The target was a DUF2288 domain-containing protein from a Porticoccaceae bacterium.

Target sequence: MDDLRDHLNLETGKISWRELQKHYAAGNVMAVCKGADLIEIAIAFHEDKRSRVESWLSDKTLFEIDDQLALKLHETDAEHWAVVIPPFVLVQET

Starting minibinder: NRRRRLREFIDLARYYYRLLRSQLRRFLRKVERDGVSEEDFEEFERDVLSKIEDFLRYGREILRR

Computed backbone of the complex, before any changes:
């Protein structure tokens, strides 16, 4: 019963900040810190596990990208792993 | 549709406004700490102009659709 994890792994793509910025501008991007399991978090979004998501927000494993970080990501055209769980795009710097 | 293009354009404009605001803040913090230098101003100028050019280009693409 790991079909969801396998499916989300297959749909996870590597894209640059240049491609992500319109999703960020629309307010749809959530970032995952390096070292955390992006797919585990994507599963929790897909399954609407609100308390798990709130826990990760509280400990900053999951976070919104503020203006200062957005400028840095823009300047470096930073590459991310991205997985879409509508309306969100979950991203993690490579 | 027209409503989606309008929303997309406004989002784009707000994005570049926030980037430019961050750019100015970084420049002013450096000036306050180290004083103004021609090198720092030229870098700031290049960074600002590049972002304005990108905004105009992407904005035109939205208007064409």
């Amino acid at each position: 019963m790991d079909d969801l994890r396998d499916h989300l792994n297959l749909e996870t793509g590597k894209i640059s900040w240049r491609e992500l910025q319109k999703h960020y501008a629309a307010g749809n991007v959530m970032a995952v810190c390096k070292g955390a399991d992006l797919i585990e978090i994507a599963i929790a979004f897909h399954e609407d596990k609100r308390s798990r998501v709130e826990s990760w927000l509280s400990d900053k494993t999951l976070f919104e990208i503020d203006d200062q970080l957005a400028l840095k990501l823009h300047e470096t055209d930073a590459e991310h792993w991205a997985v879409v769980i509508p309306p969100f795009v979950l991203v993690q710097e490579t | 549709n027209r409503r989606r293009r309008l929303r997309e354009f406004i989002d784009l404009a707000r994005y570049y406004y926030r980037l430019l605001r961050s750019q100015l803040r970084r420049f002013l913090r450096k000036v306050e700490r180290d004083g103004v230098s021609e090198e720092d101003f030229e870098e700031f100028e290049r960074d600002v102009l590049s972002k304005i050019e990108d905004f105009l280009r992407y904005g035109r693409e939205i208007l064409r659709r």

All structures and outcomes here were predicted rather than measured, so real binding may differ.

Round 1 tried Gln23Arg in the binder's first helix, and predicted affinity was far lower than for the starting design. Gln23 had rested against the target's Leu71, whereas the arginine variant could not be placed reliably on the target. A longer, charged side chain may have been a poor neighbor for that hydrophobic leucine.

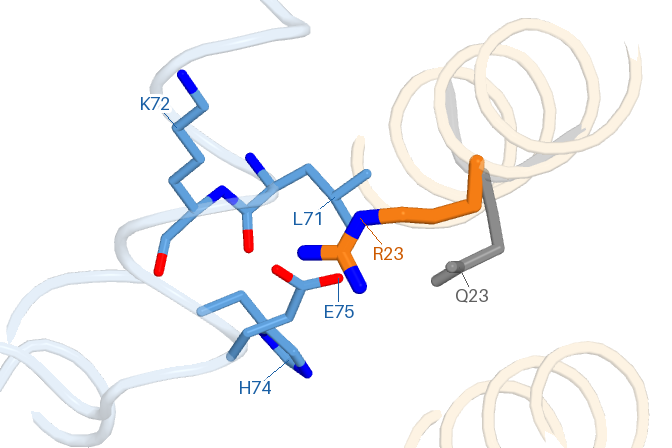
Gln23Arg laid onto the earlier pose, with the old side chain in gray, the new one in orange and target Leu71, Lys72, His74 and Glu75 in blue. Here and below, any dashes link polar atoms that lie close in one sampled model; the text goes by what most predictions agree on, which may be fewer bonds.

In round 2, Tyr15Lys was predicted to weaken binding greatly. From the first helix, Tyr15 had hydrogen-bonded to target Trp17 and His74 while lying against Gln21, Tyr24 and Ala25. No dependable binding mode emerged with lysine, probably because a flexible, charged chain could replace neither the broad ring nor its hydroxyl.

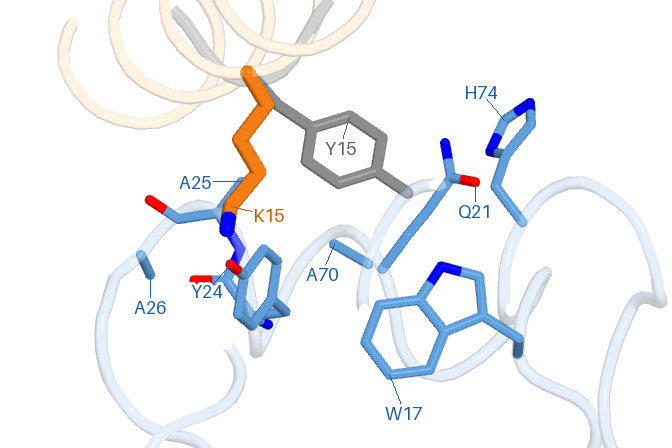
Tyr15Lys overlaid on the earlier pose, with target residues including Trp17, Gln21, Tyr24, Ala25 and His74.

Round 3's edit, Asp11Arg, underperformed in silico. Asp11, a turn earlier on the same helix, had sat against the target's small Ala25. Arginine may have been too bulky there, though the variant's placement was too uncertain to show this.

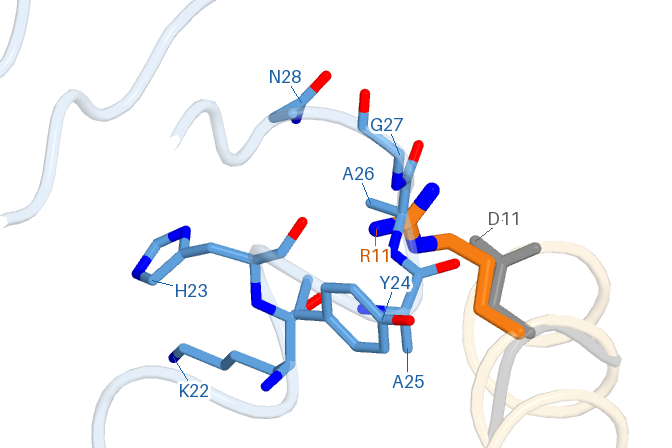
Asp11Arg superimposed on the earlier pose, near target Ala25 and its neighbors from Lys22 to Asn28.

With Arg18Met in round 4, predicted affinity was much lower. The binder's Arg18, also in the first helix, had lain against target Asp67 and formed a salt bridge with it. Methionine offered length without charge, which plausibly explains why the complex was no longer well defined.

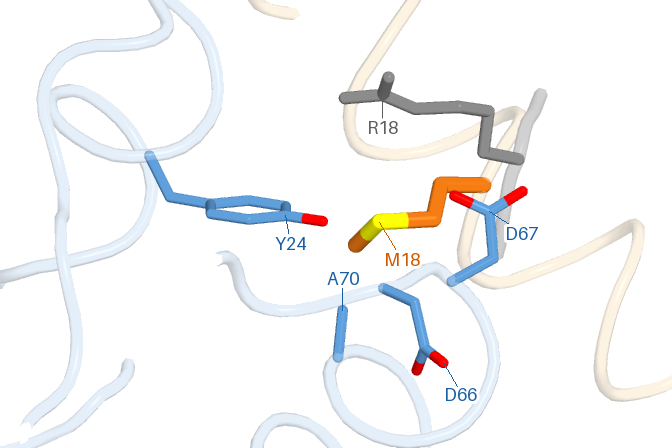
Arg18Met laid onto the earlier pose, beside target Tyr24, Asp66, Asp67 and Ala70.

Round 5 tested Gln23Met, which was predicted to weaken binding. A hydrophobic side chain might seem a natural replacement for a glutamine touching target Leu71, yet the variant's position was uncertain. Since both arginine and methionine did worse, glutamine's neutral, polar tip may have suited this spot.

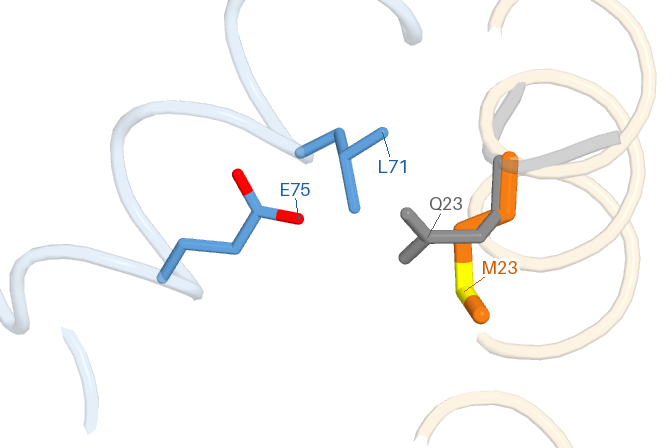
Gln23Met with target Leu71 and Glu75.

In round 6, Glu45Arg in the second helix outperformed the starting design in silico and became the incumbent. Neither side chain made a lasting contact with the target, so the contacts did not explain the gain. A more positive binder might have suited the acidic target, but that is conjecture.

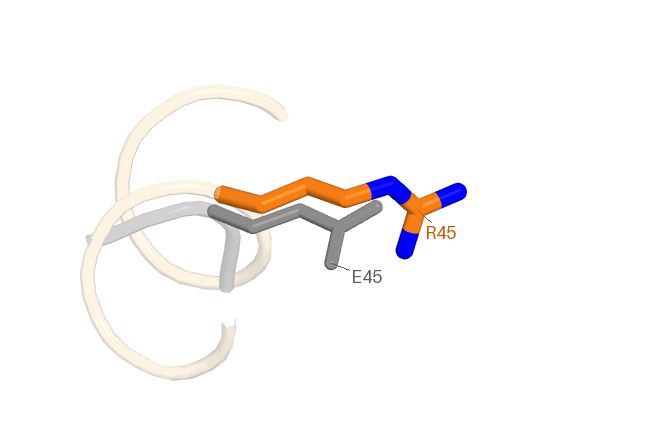
Glu45Arg, with no target residue close enough to be drawn.

Round 7 added Ser22Val in the first helix, and predicted affinity was higher, so the edit was kept alongside Glu45Arg. In the incumbent, serine had touched only target Leu71, while valine also fitted against Asp67 and Gln68. Its compact, branched side chain probably filled space that serine had left open.

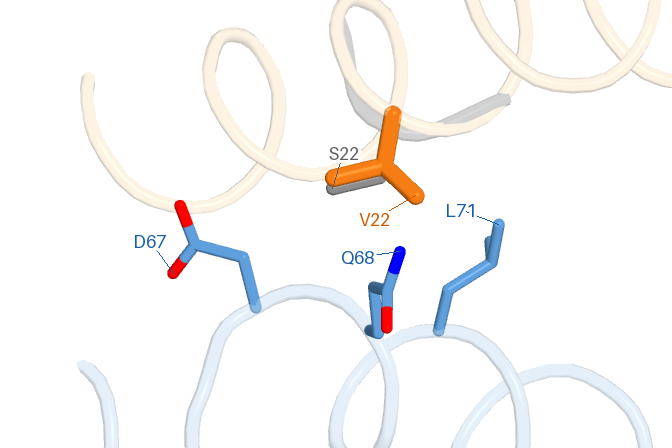
Ser22Val with target Asp67, Gln68 and Leu71.

Arg18Tyr, in round 8, underperformed the incumbent by a wide margin in silico. By then the binder's Arg18 had a hydrogen bond to target Tyr24 as well as its salt bridge to Asp67, and with tyrosine no convincing complex was found. Together with the methionine result, this suggested that bulk could not substitute for arginine's charged end.

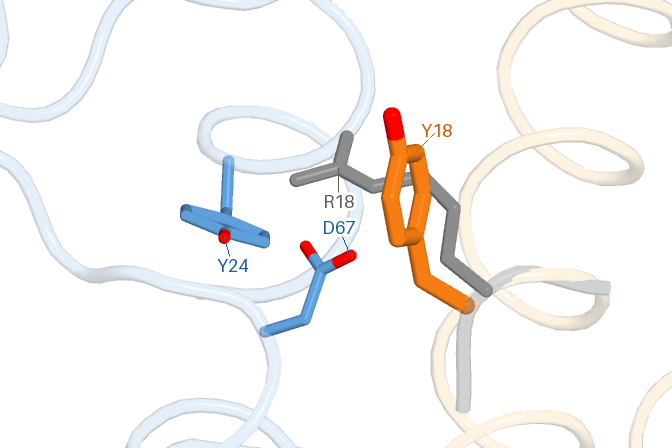
Arg18Tyr overlaid on the earlier pose, beside target Tyr24 and Asp67.

Round 9 made the edit Arg57Leu in the second helix, and predicted affinity was about the same, so the incumbent stayed. Neither residue consistently touched the target. The binder's Arg57 had been near the target's Arg18 in the starting design, but any repulsion between them apparently cost little.

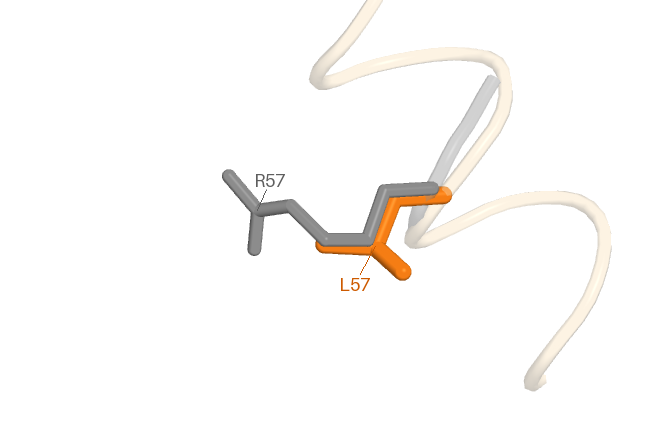
Arg57Leu, with no target residue within drawing distance.

In round 10, Ser50Asp performed on a par with the incumbent in silico and was not kept. This second-helix position had no stable contact with the target before or after. Elsewhere, binder Arg57 came close to the like-charged target Arg18, without an evident penalty.

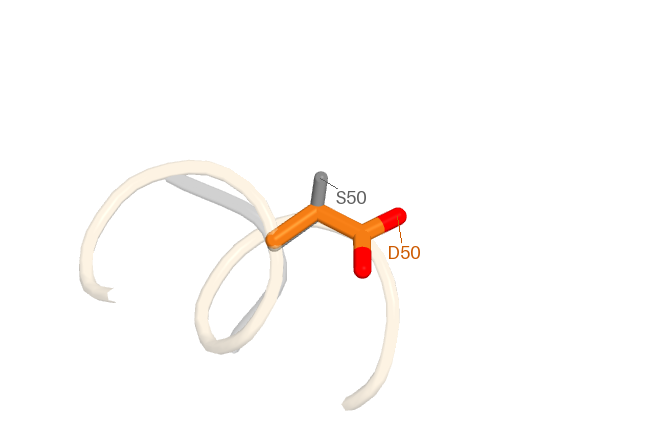
Ser50Asp, with no target residue near enough to show.

Round 11's Leu6Phe left predicted binding essentially unchanged and was set aside. Near the start of the first helix, neither leucine nor phenylalanine engaged the target steadily, so the larger ring presumably had nothing to add.

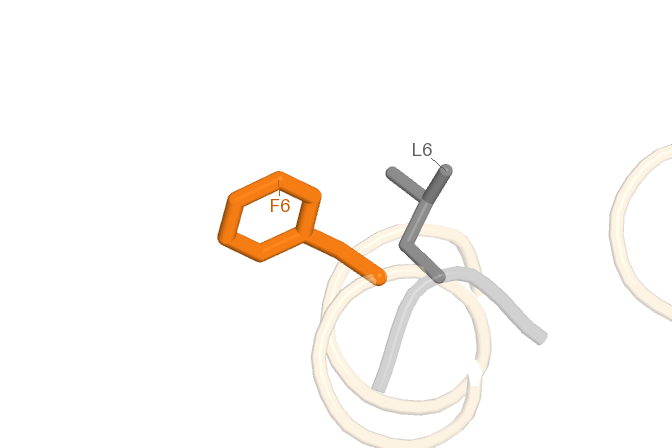
Leu6Phe, with no target residue close enough to appear.

Round 12 introduced Tyr16Glu in the first helix, which was predicted to weaken binding sharply. The tyrosine had leaned on target His74, but glutamate held no regular contact, and binder Tyr15 also lost its hydrogen bond to that histidine. Binder Lys51 settled against His74, apparently without making up for the missing aromatic ring.

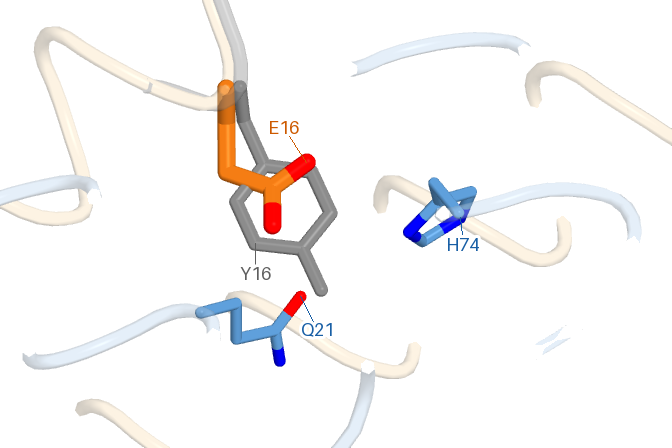
Tyr16Glu with target Gln21 and His74.

Predicted affinity for round 13's edit, Arg26Ile, was far lower. Arg26 had reached from the first helix to form a salt bridge with target Glu75, and the isoleucine variant had no trustworthy placement. A short, nonpolar side chain cannot make that pairing, which likely helped anchor this end of the interface.

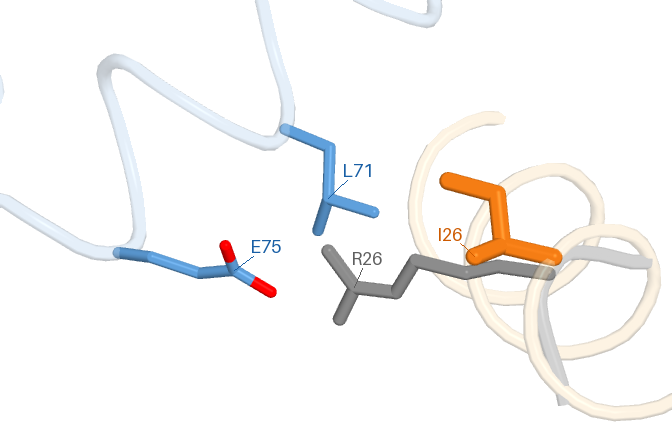
Arg26Ile superimposed on the earlier pose, near target Leu71 and Glu75.

Round 14 reversed a charge with Arg29Glu, which roughly matched the incumbent in silico and was not carried forward. Arg29 had only grazed target Gln68, and glutamate made no persistent contact, while binder Arg57 again approached target Arg18. Just a turn beyond the binder's Arg26, charge seemed to matter little.

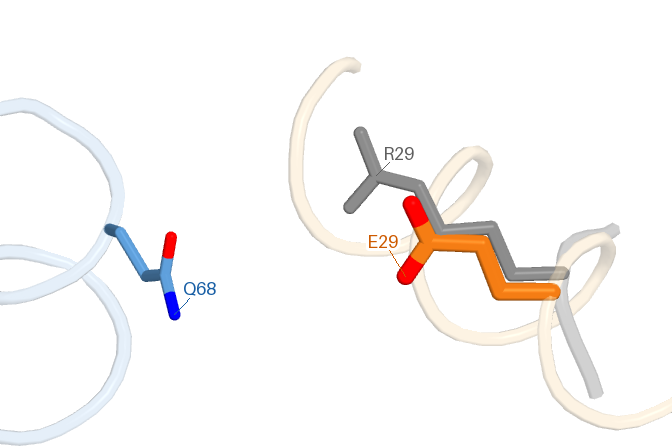
Arg29Glu with target Gln68.

In round 15, Val22Pro lowered predicted affinity. Proline met the same target residues as valine, Asp67, Gln68 and Leu71, but binder Tyr15 lost its contact with target Ala25. Proline lacks a backbone amide hydrogen and tends to bend helices, so it may have disturbed the fit farther along.

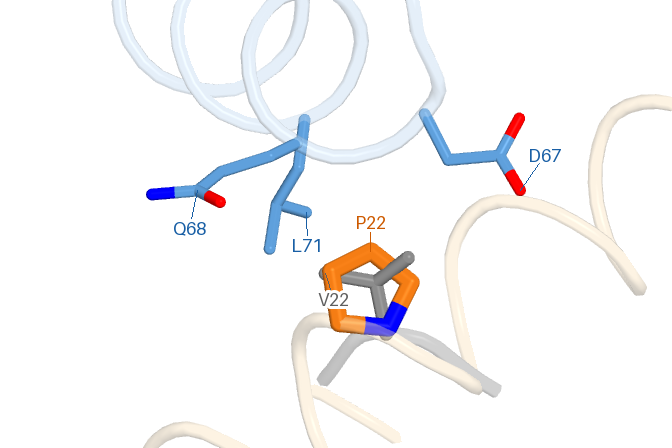
Val22Pro with target Asp67, Gln68 and Leu71.

Round 16 tried Val22Phe, which heavily underperformed in silico. Where valine had nestled against target Asp67, Gln68 and Leu71, phenylalanine left the binding arrangement in doubt. The ring was probably too large. Taken together, the variants here suggested a site that needed more filling than serine gave, but with limited bulk and a regular helix.

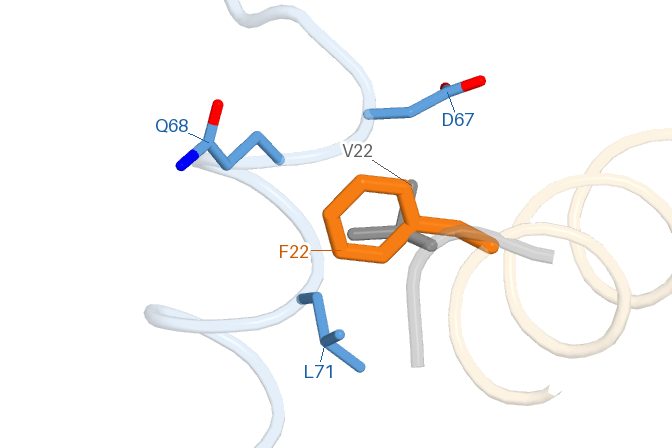
Val22Phe with target Asp67, Gln68 and Leu71.

Lys51Ile, in round 17, was predicted to strengthen binding and joined Glu45Arg/Ser22Val in the incumbent. From the second helix, lysine had brushed target Leu71 and His74, and isoleucine brushed only Leu71. The larger changes lay elsewhere: binder Asp54 now touched and hydrogen-bonded to target His74, and binder Tyr16 rested against target Gln21. Hydrogen bonds from binder Tyr15 to target His74 and from binder Arg18 to target Tyr24 disappeared. The benefit may therefore have been indirect, through a small shift in how the helices sat.

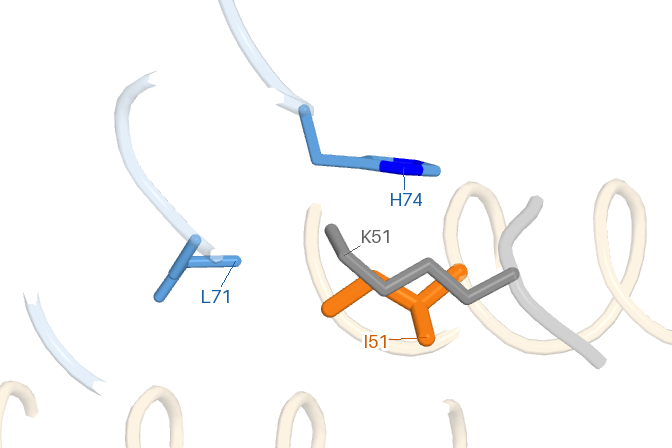
Lys51Ile with target Leu71 and His74.

Round 18 tested Leu19Phe in the middle of the first helix, and predicted affinity was lower. Both side chains contacted target Ala70, Leu71 and His74. Binder Tyr15 gained a hydrogen bond to target Gln21, and binder Gln23 touched target Leu71. However, binder Tyr16 no longer packed against Gln21, and binder Arg26 lost its salt bridge to target Glu75. The bigger ring may have nudged the helix away from more useful contacts.

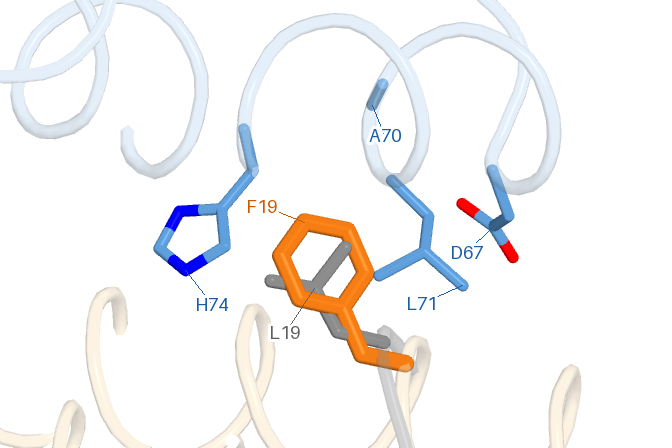
Leu19Phe with target Asp67, Ala70, Leu71 and His74.

In round 19, Tyr58Lys in the second helix was predicted to weaken binding greatly. Tyr58 had hydrogen-bonded to the target's Arg18 and lain against both it and Gln21. Lysine hydrogen-bonded to that arginine's backbone and to Gln21, but packed only against Gln21. The new bonds apparently could not replace the aromatic surface, and a positive charge beside an arginine may have added to the cost.

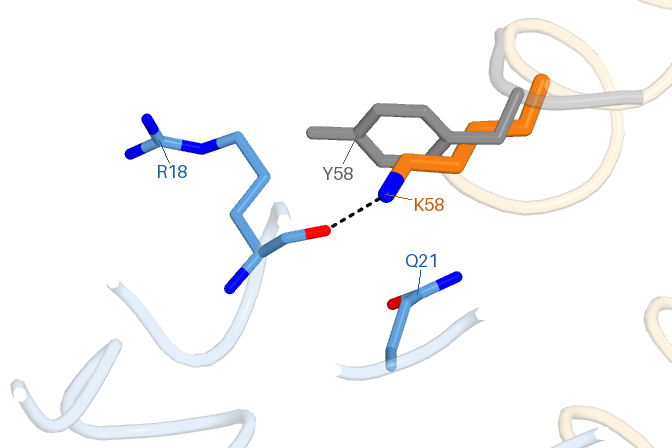
Tyr58Lys with target Arg18 and Gln21.

The best design overall was Ser22Val/Glu45Arg/Lys51Ile, which far outperformed the starting design in silico and had a confidently predicted interface.

Final sequence: NRRRRLREFIDLARYYYRLLRVQLRRFLRKVERDGVSEEDFEEFRRDVLSIIEDFLRYGREILRR

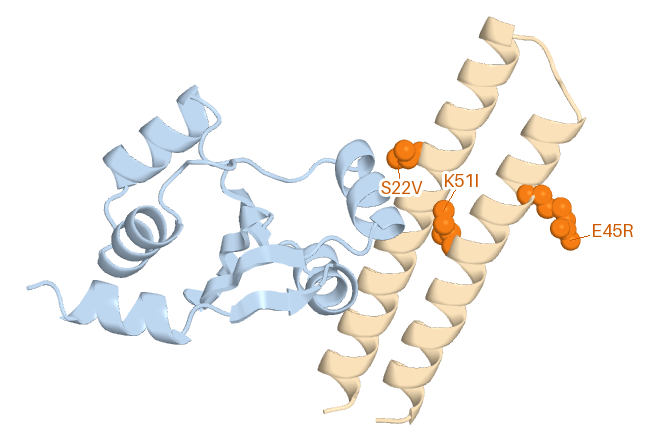
The whole final complex, with the target in pale blue, the binder in pale orange and the Ser22Val/Glu45Arg/Lys51Ile side chains as orange spheres.

Against this target, the predictions favored a first helix with aromatic residues, a closely fitted aliphatic center and well-placed positive charges. Binder Tyr15 covered target Gln21, Tyr24 and Ala25 and hydrogen-bonded to Trp17, while binder Tyr16 spanned target Gln21 and His74. The binder's Leu19 and Val22 supplied moderately sized hydrophobic side chains around target Leu71, and its Arg18 and Arg26 paired with target Asp67 and Glu75, respectively. On the second helix, the predictions favored Tyr58 against target Arg18 and Gln21, along with Ile51, which came with a hydrogen bond from binder Asp54 to target His74. The binder's Arg45 helped for reasons the contacts did not reveal.

The changes to avoid, by these predictions, were putting charges in place of the interface tyrosines, removing either salt-bridging arginine, using phenylalanine at binder position 19 or 22, and placing proline at 22. The binder's Asp11 and Gln23 were also preferred to the replacements tried, whereas the edits at its positions 6, 29, 50 and 57 made little difference.